The starting design is an 86-residue minibinder that lays two helices against its target, a polyketide cyclase from Devosia.

Target sequence: MLEPHAIETYIDKPVTEVYRFLASPWNYPRWAAINAATFRQIGPLEWAGDTEFGPRIVRFSPPNGEGILDHAVYKAGEEPVMMPLRVTVDGNRTLVTFVFYRRPGMDDEQLASALEWIRTDFTALKSLLEV

Starting binder sequence: MTKQEVVDEYAEKFARAHNSYEEEIAGAGEDVKAKVFEILFKARVKMKREIKKIKDSDVEKAKKLAEKIFKEAKEEIREVIEKAKQ

A model of the two together, with the target as the first chain:
Amino acid sequence: MLEPHAIETYIDKPVTEVYRFLASPWNYPRWAAINAATFRQIGPLEWAGDTEFGPRIVRFSPPNGEGILDHAVYKAGEEPVMMPLRVTVDGNRTLVTFVFYRRPGMDDEQLASALEWIRTDFTALKSLLEV
Amino acid sequence: MTKQEVVDEYAEKFARAHNSYEEEIAGAGEDVKAKVFEILFKARVKMKREIKKIKDSDVEKAKKLAEKIFKEAKEEIREVIEKAKQ
Repeated sequence: MLEPHAIETYIDKPVTEVYRFLASPWNYPRWAAINAATFRQIGPLEWAGDTEFGPRIVRFSPPNGEGILDHAVYKAGEEPVMMPLRVTVDGNRTLVTFVFYRRPGMDDEQLASALEWIRTDFTALKSLLEV
Repeated sequence: MTKQEVVDEYAEKFARAHNSYEEEIAGAGEDVKAKVFEILFKARVKMKREIKKIKDSDVEKAKKLAEKIFKEAKEEIREVIEKAKQ
């Protein structure tokens, strides 16, 4: 089992609004660190785009009523590892929960950097939705 | 204000700018959109890398650098948009 690292944020909006925003791959570059100019669909659930570390594929979850937004970010030819992203009701607001799995060979500095990026992405996401 | 608060402030500013440009240039050609969003993406990456090099206690330097990078990106994007109107 890969080592899990949970990150959460609360968004002061209804869960249906948060889910709708996150469920559309078109919105991904607005908050995540991927180049919107290169981000395009290449399969039913797969989108490709450039990151600061080169090209990546993002596989999204299919639409559902369960708040499931799991996705994988991976190089072409690699086996995708779906990382849980969930939205749940918390009163009048939404709890967003993400689990990042440490990859084999990822040292502590690489892990800390990845978690810092994810936290920054969630700060952007919260700001976009709560305006 | 802390260095982390500067980082958070500009993560928000970049996200809002992205959304605003998407609306402003919705009718523009794909080459204009590509240029605009590439500039914005590169500025976001540059800011992350450069602010990391600044001591946590040197908040004013981090703020000045963040402001400069963001302003220059917006100016460059404005030039692209205005040129496309000609």

Binder helix 1 runs along the target's helical stretch from Thr123 to Leu128 and reaches across to Pro29 and Arg30. Helix 2 covers the target's loops around Ala33 and Glu52 and also meets its Trp117 and Asp121. All structures and outcomes here are computed predictions, with no experiment behind them. Each variant is made from the best design so far, the parent.

## D8V

D8V puts valine on helix 1, where the binder's Asp8 rests against target Thr123. The binder with D8V is predicted to be a much weaker hit than the parent. It has no reliable placement on the target, so I can only suspect that this site prefers a polar group.

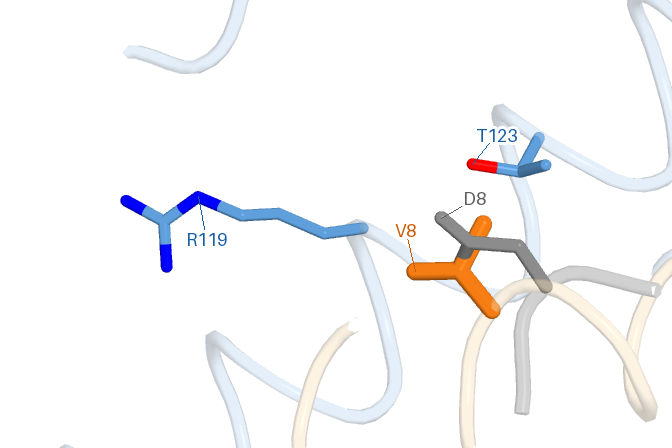
D8V, with the old side chain gray, the new one orange, and target Arg119 and Thr123 blue. Dashes in these pictures mark polar contacts in a single prediction; the text goes by what most predictions agree on, which may be fewer bonds.

## R44F

R44F replaces a helix 2 arginine that forms a salt bridge with target Asp121 and a hydrogen bond to the backbone of target Ala32. The modelled binding outlook is strongly negative. No convincing complex emerges, plausibly because a phenyl ring supplies neither the charge nor the hydrogen-bond donors.

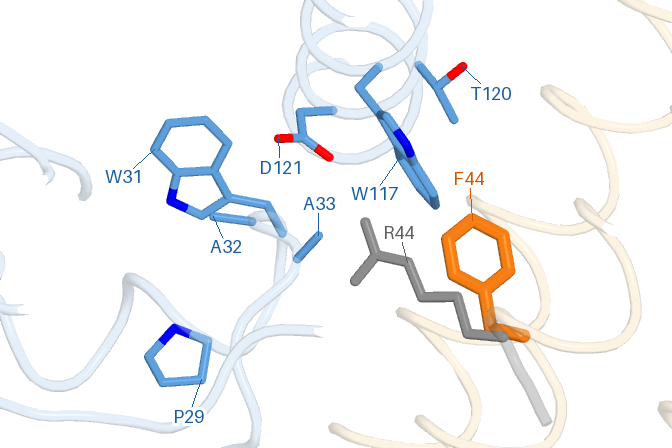
R44F laid onto the parent's pose, near target Ala32, Trp117 and Asp121.

## F37K

F37K swaps the helix 2 ring that leans on target Ala36 for lysine. After this change, the predicted affinity is lower. Lysine still touches Ala36, and binder Val7 picks up target Thr120, but a flexible, charged chain probably covers the alanine's methyl group less well than a ring.

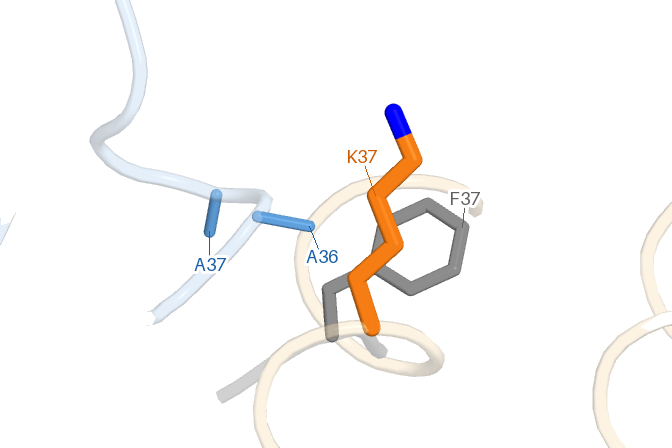
F37K beside target Ala36 and Ala37.

## R44M

R44M puts methionine where binder Arg44 links the target's Ala32 backbone and Asp121. This binder is expected to be a far weaker hit than the parent. Its docking is uncertain, which suggests that length and flexibility cannot stand in for arginine's charged tip.

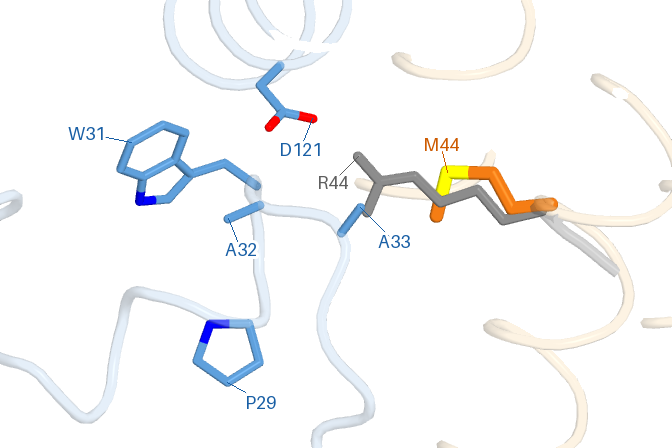
R44M superposed on the parent's pose, near target Trp31, Ala32 and Asp121.

## R16T

R16T shortens the helix 1 residue that hydrogen-bonds to target Ser127. The computed outlook for binding is negative. Threonine makes no lasting contact with the target; its hydroxyl can form hydrogen bonds but presumably sits too far away.

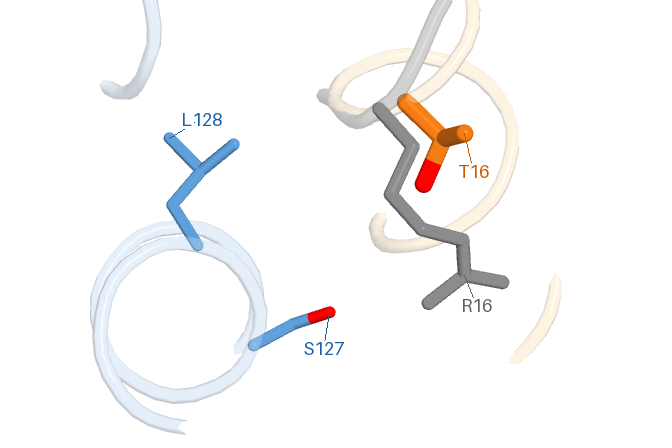
R16T opposite target Ser127 and Leu128.

## F41M

F41M removes a helix 2 ring nestled among target Ala33, Ile34, Asn35 and Thr51. With methionine there, the modelled affinity is much lower. The binder no longer settles into a clear position, perhaps because these loops need a broad, rigid face to lie against.

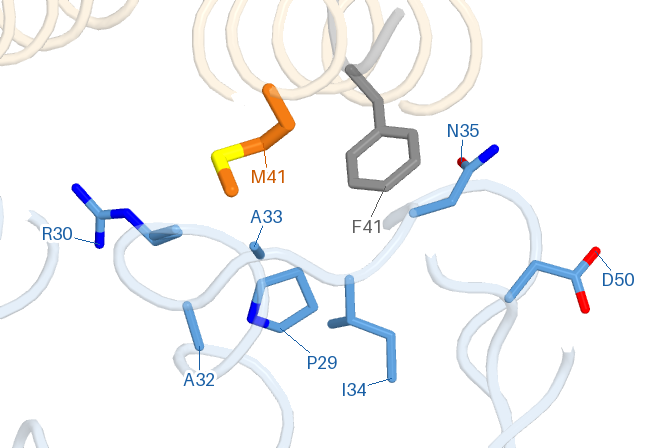
F41M among target Ala33, Ile34, Asn35 and Asp50.

## A15K

A15K introduces lysine on helix 1, where binder Ala15 tucks against target Ala124 and Leu128. The result is a far weaker predicted hit than the parent. There is no dependable pose to inspect, but a long, charged side chain is likely hard to fit into so close a nonpolar contact.

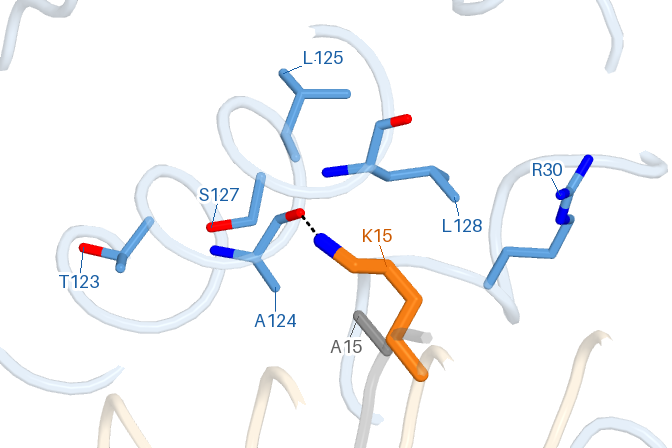
A15K facing target Arg30, Ala124 and Leu128.

## K48Q

K48Q neutralizes a helix 2 lysine that pairs with target Glu52 and lies against target Trp117. The predicted binding outlook is strongly positive, and this variant becomes the parent.

Gln48 keeps the Trp117 contact and adds target Thr120. The salt bridges from binder positions 48 and 49 to Glu52 disappear, while binder Lys52 gains one with target Glu116. The binder's Val45 also meets target Trp117, and its Arg44 meets target Ala33. My reading is that glutamine lets helix 2 sit more snugly against the target helix, outweighing the lost charge pairs.

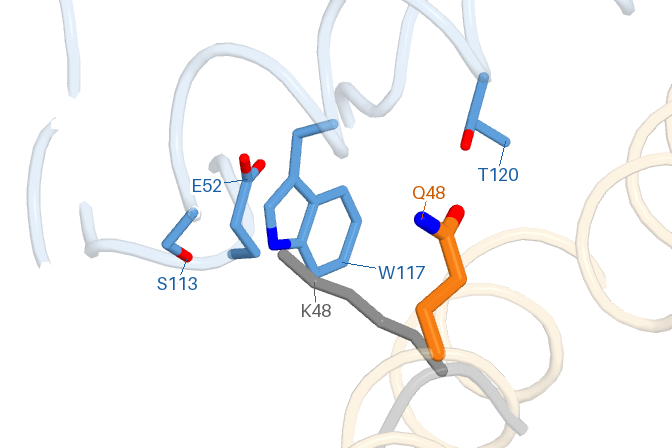
K48Q with target Glu52, Ser113, Trp117 and Thr120.

## A15M

A15M enlarges binder Ala15, which in the new parent touches target Ala124. After the change, the computed affinity is much lower.

Methionine reaches target Trp31, Asp121, Ala124 and Leu128, and some contacts appear elsewhere, including the restored bridge from binder Arg49 to target Glu52. However, binder Arg16 loses its hydrogen bond to target Ser127, and binder Arg44 loses the one it makes in this parent to the target's Trp31 backbone. The bulk seems to buy packing at the expense of well-placed polar contacts.

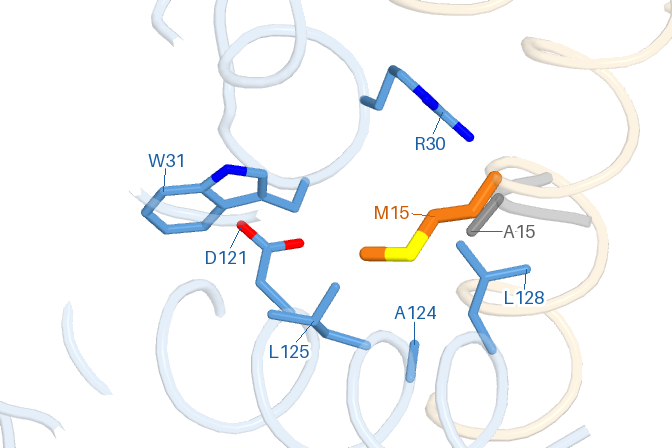
A15M amid target Trp31, Asp121, Ala124 and Leu128.

## E38R

E38R reverses the charge of a helix 2 glutamate that only grazes target Asn35 and Ala37. The binder with E38R is modelled as a much weaker hit than the parent. It finds no well-defined seat. Arginine's length or charge may be responsible, though such faint original contacts hardly explain so large a loss.

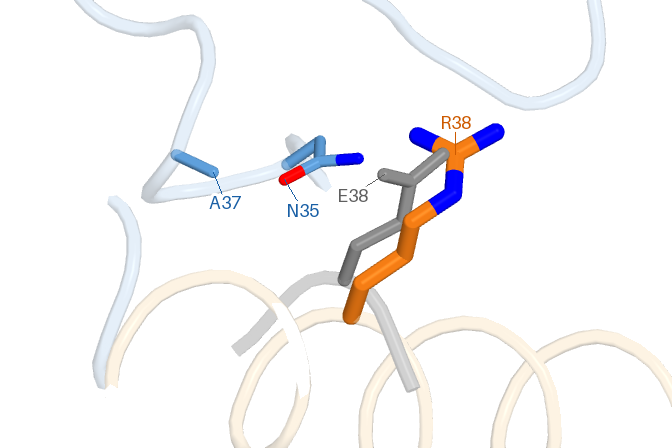
E38R next to target Asn35 and Ala37.

## E38Y

E38Y places tyrosine at the same binder position, on the fringe of target Asn35 and Ala37. The expected binding outlook is strongly negative. Again the placement is unresolved. Since tyrosine is neutral, bulk or loss of the carboxylate looks a likelier shared cause than positive charge.

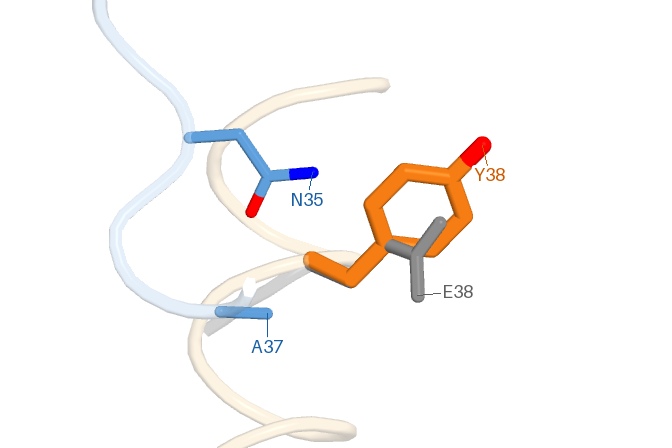
E38Y overlaid on the parent's pose, by target Asn35 and Ala37.

## D8L

D8L gives the binder leucine where Asp8 meets target Thr123. The predicted affinity afterwards is far lower. Leucine touches both Thr120 and Thr123 on the target, so lost contact is not the explanation. As with valine, a pure hydrocarbon may be a poor neighbour for these hydroxyl-bearing residues.

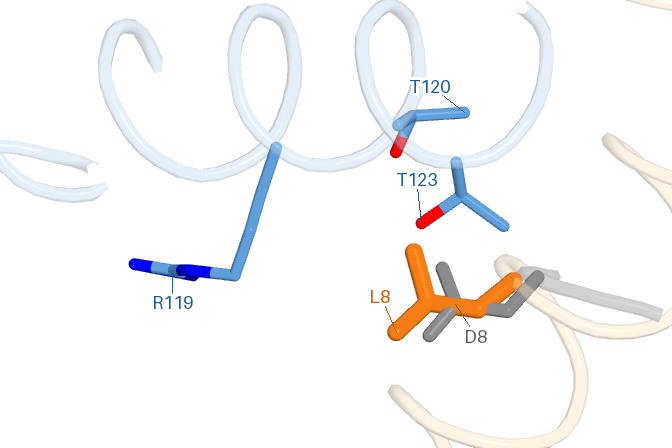
D8L alongside target Arg119, Thr120 and Thr123.

## A15L

A15L puts a branched side chain where binder Ala15 sits against target Ala124. This is computed to be a much weaker hit than the parent. Leucine adds target Arg30 and Leu128, but binder Glu12 leaves target Thr123, and binder Arg44 loses target Ala33 and the Trp31 backbone. Together with lysine and methionine, this suggests that a large residue here wedges the surfaces out of register.

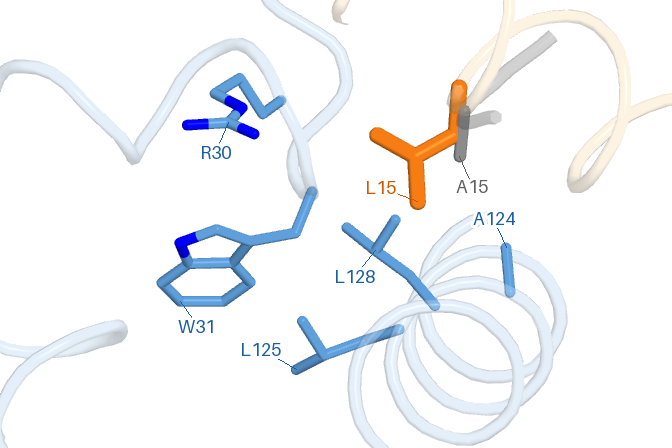
A15L against target Arg30, Trp31, Ala124 and Leu128.

## R16S

R16S trades binder Arg16, the hydrogen-bond partner of target Ser127, for serine. The modelled outlook for binding is sharply negative. Like threonine, serine holds no consistent contact, supporting the idea that this position needs reach.

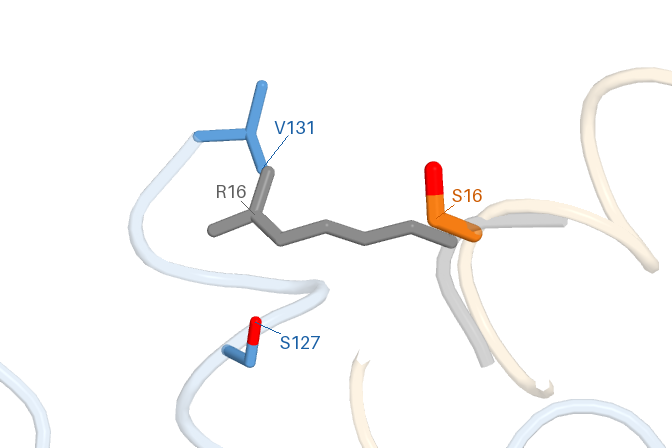
R16S across from target Ser127 and Val131.

## E38D

E38D trims a methylene from binder Glu38, which just brushes target Asn35 and Ala37. After this change, the predicted affinity is higher, and it joins K48Q in the parent. Asp38 forms a hydrogen bond with Asn35. The shorter chain probably holds its carboxylate at a suitable distance from that amide, in a spot that accommodates arginine and tyrosine poorly.

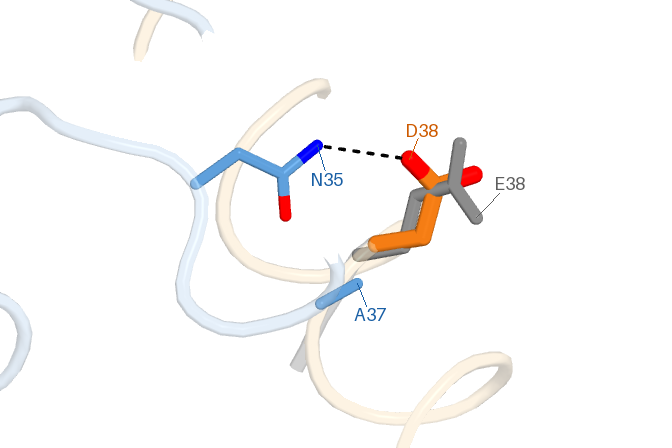
E38D beside target Asn35 and Ala37.

## D8N

D8N turns binder Asp8, still against target Thr123, into its amide. The binder with D8N is predicted to be a comparable hit, and the parent stays. Asparagine keeps Thr123 and adds a hydrogen bond to target Thr120, to no evident benefit. Set beside valine and leucine, it implies that polarity matters more here than charge.

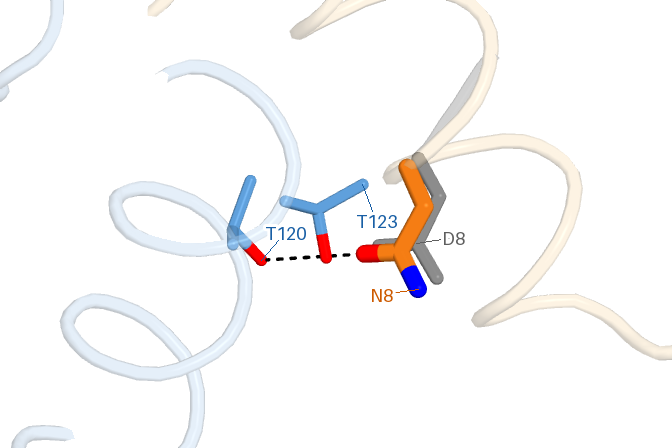
D8N near target Thr120 and Thr123.

## F37Y

F37Y adds a hydroxyl to the binder ring resting on target Ala36. The computed binding outlook is neutral, so the change is not kept. Tyrosine covers target Ala36 and Ala37. Elsewhere, binder Glu22 goes from simple contact to a salt bridge with target Arg30, while binder His18 loses target Pro29. Unlike lysine, tyrosine preserves the ring, which appears to be the useful part.

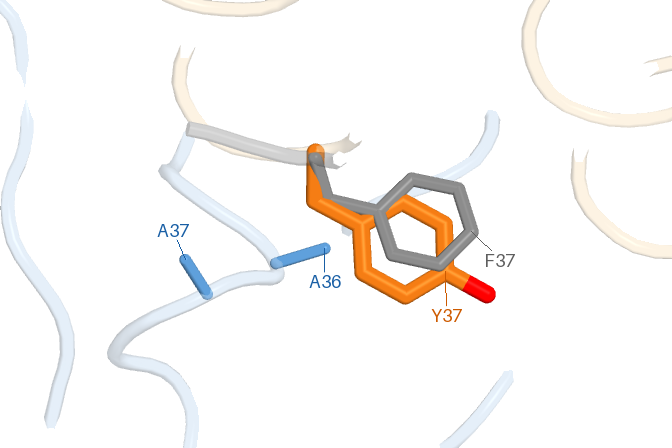
F37Y with target Ala36 and Ala37.

## What this target wants

The best design carries K48Q/E38D. It is predicted to bind far better than the start, and its interface is modelled with confidence.

Final binder sequence: MTKQEVVDEYAEKFARAHNSYEEEIAGAGEDVKAKVFDILFKARVKMQREIKKIKDSDVEKAKKLAEKIFKEAKEEIREVIEKAKQ

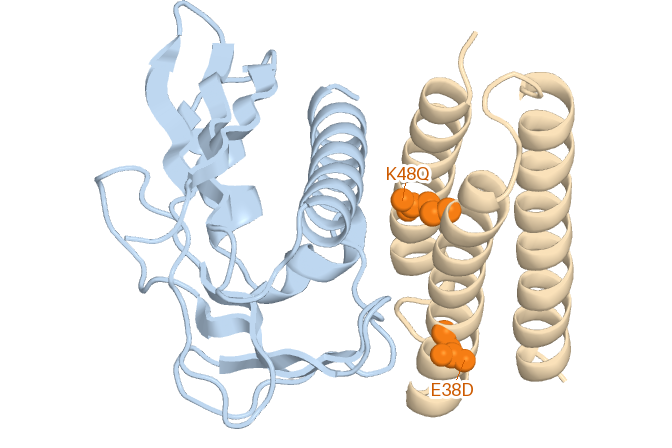
The final complex, with the target pale blue, the binder pale orange and the K48Q/E38D side chains as orange spheres.

On binder helix 2, the predictions favor Phe41 filling the space between the target's loops, and Arg44 tying target Asp121 to the backbone around Trp31. Around them, they favor an aromatic ring at 37 over target Ala36, a short aspartate at 38 for target Asn35, and neutral glutamine at 48 against target Trp117 and Thr120.

On helix 1, they favor a small polar residue at 8 beside target Thr123, alanine at 15 where target Ala124 comes close, and a long arginine at 16 to reach target Ser127.

The binder changes they discourage are hydrophobic residues at 8, bulk at 15 or 38, short side chains at 16, loss of the rings at 37 or 41, and nonpolar replacements for Arg44. Extra contact alone is a poor guide, since larger residues at 8 and 15 can touch more of the target and still be predicted to bind much more weakly.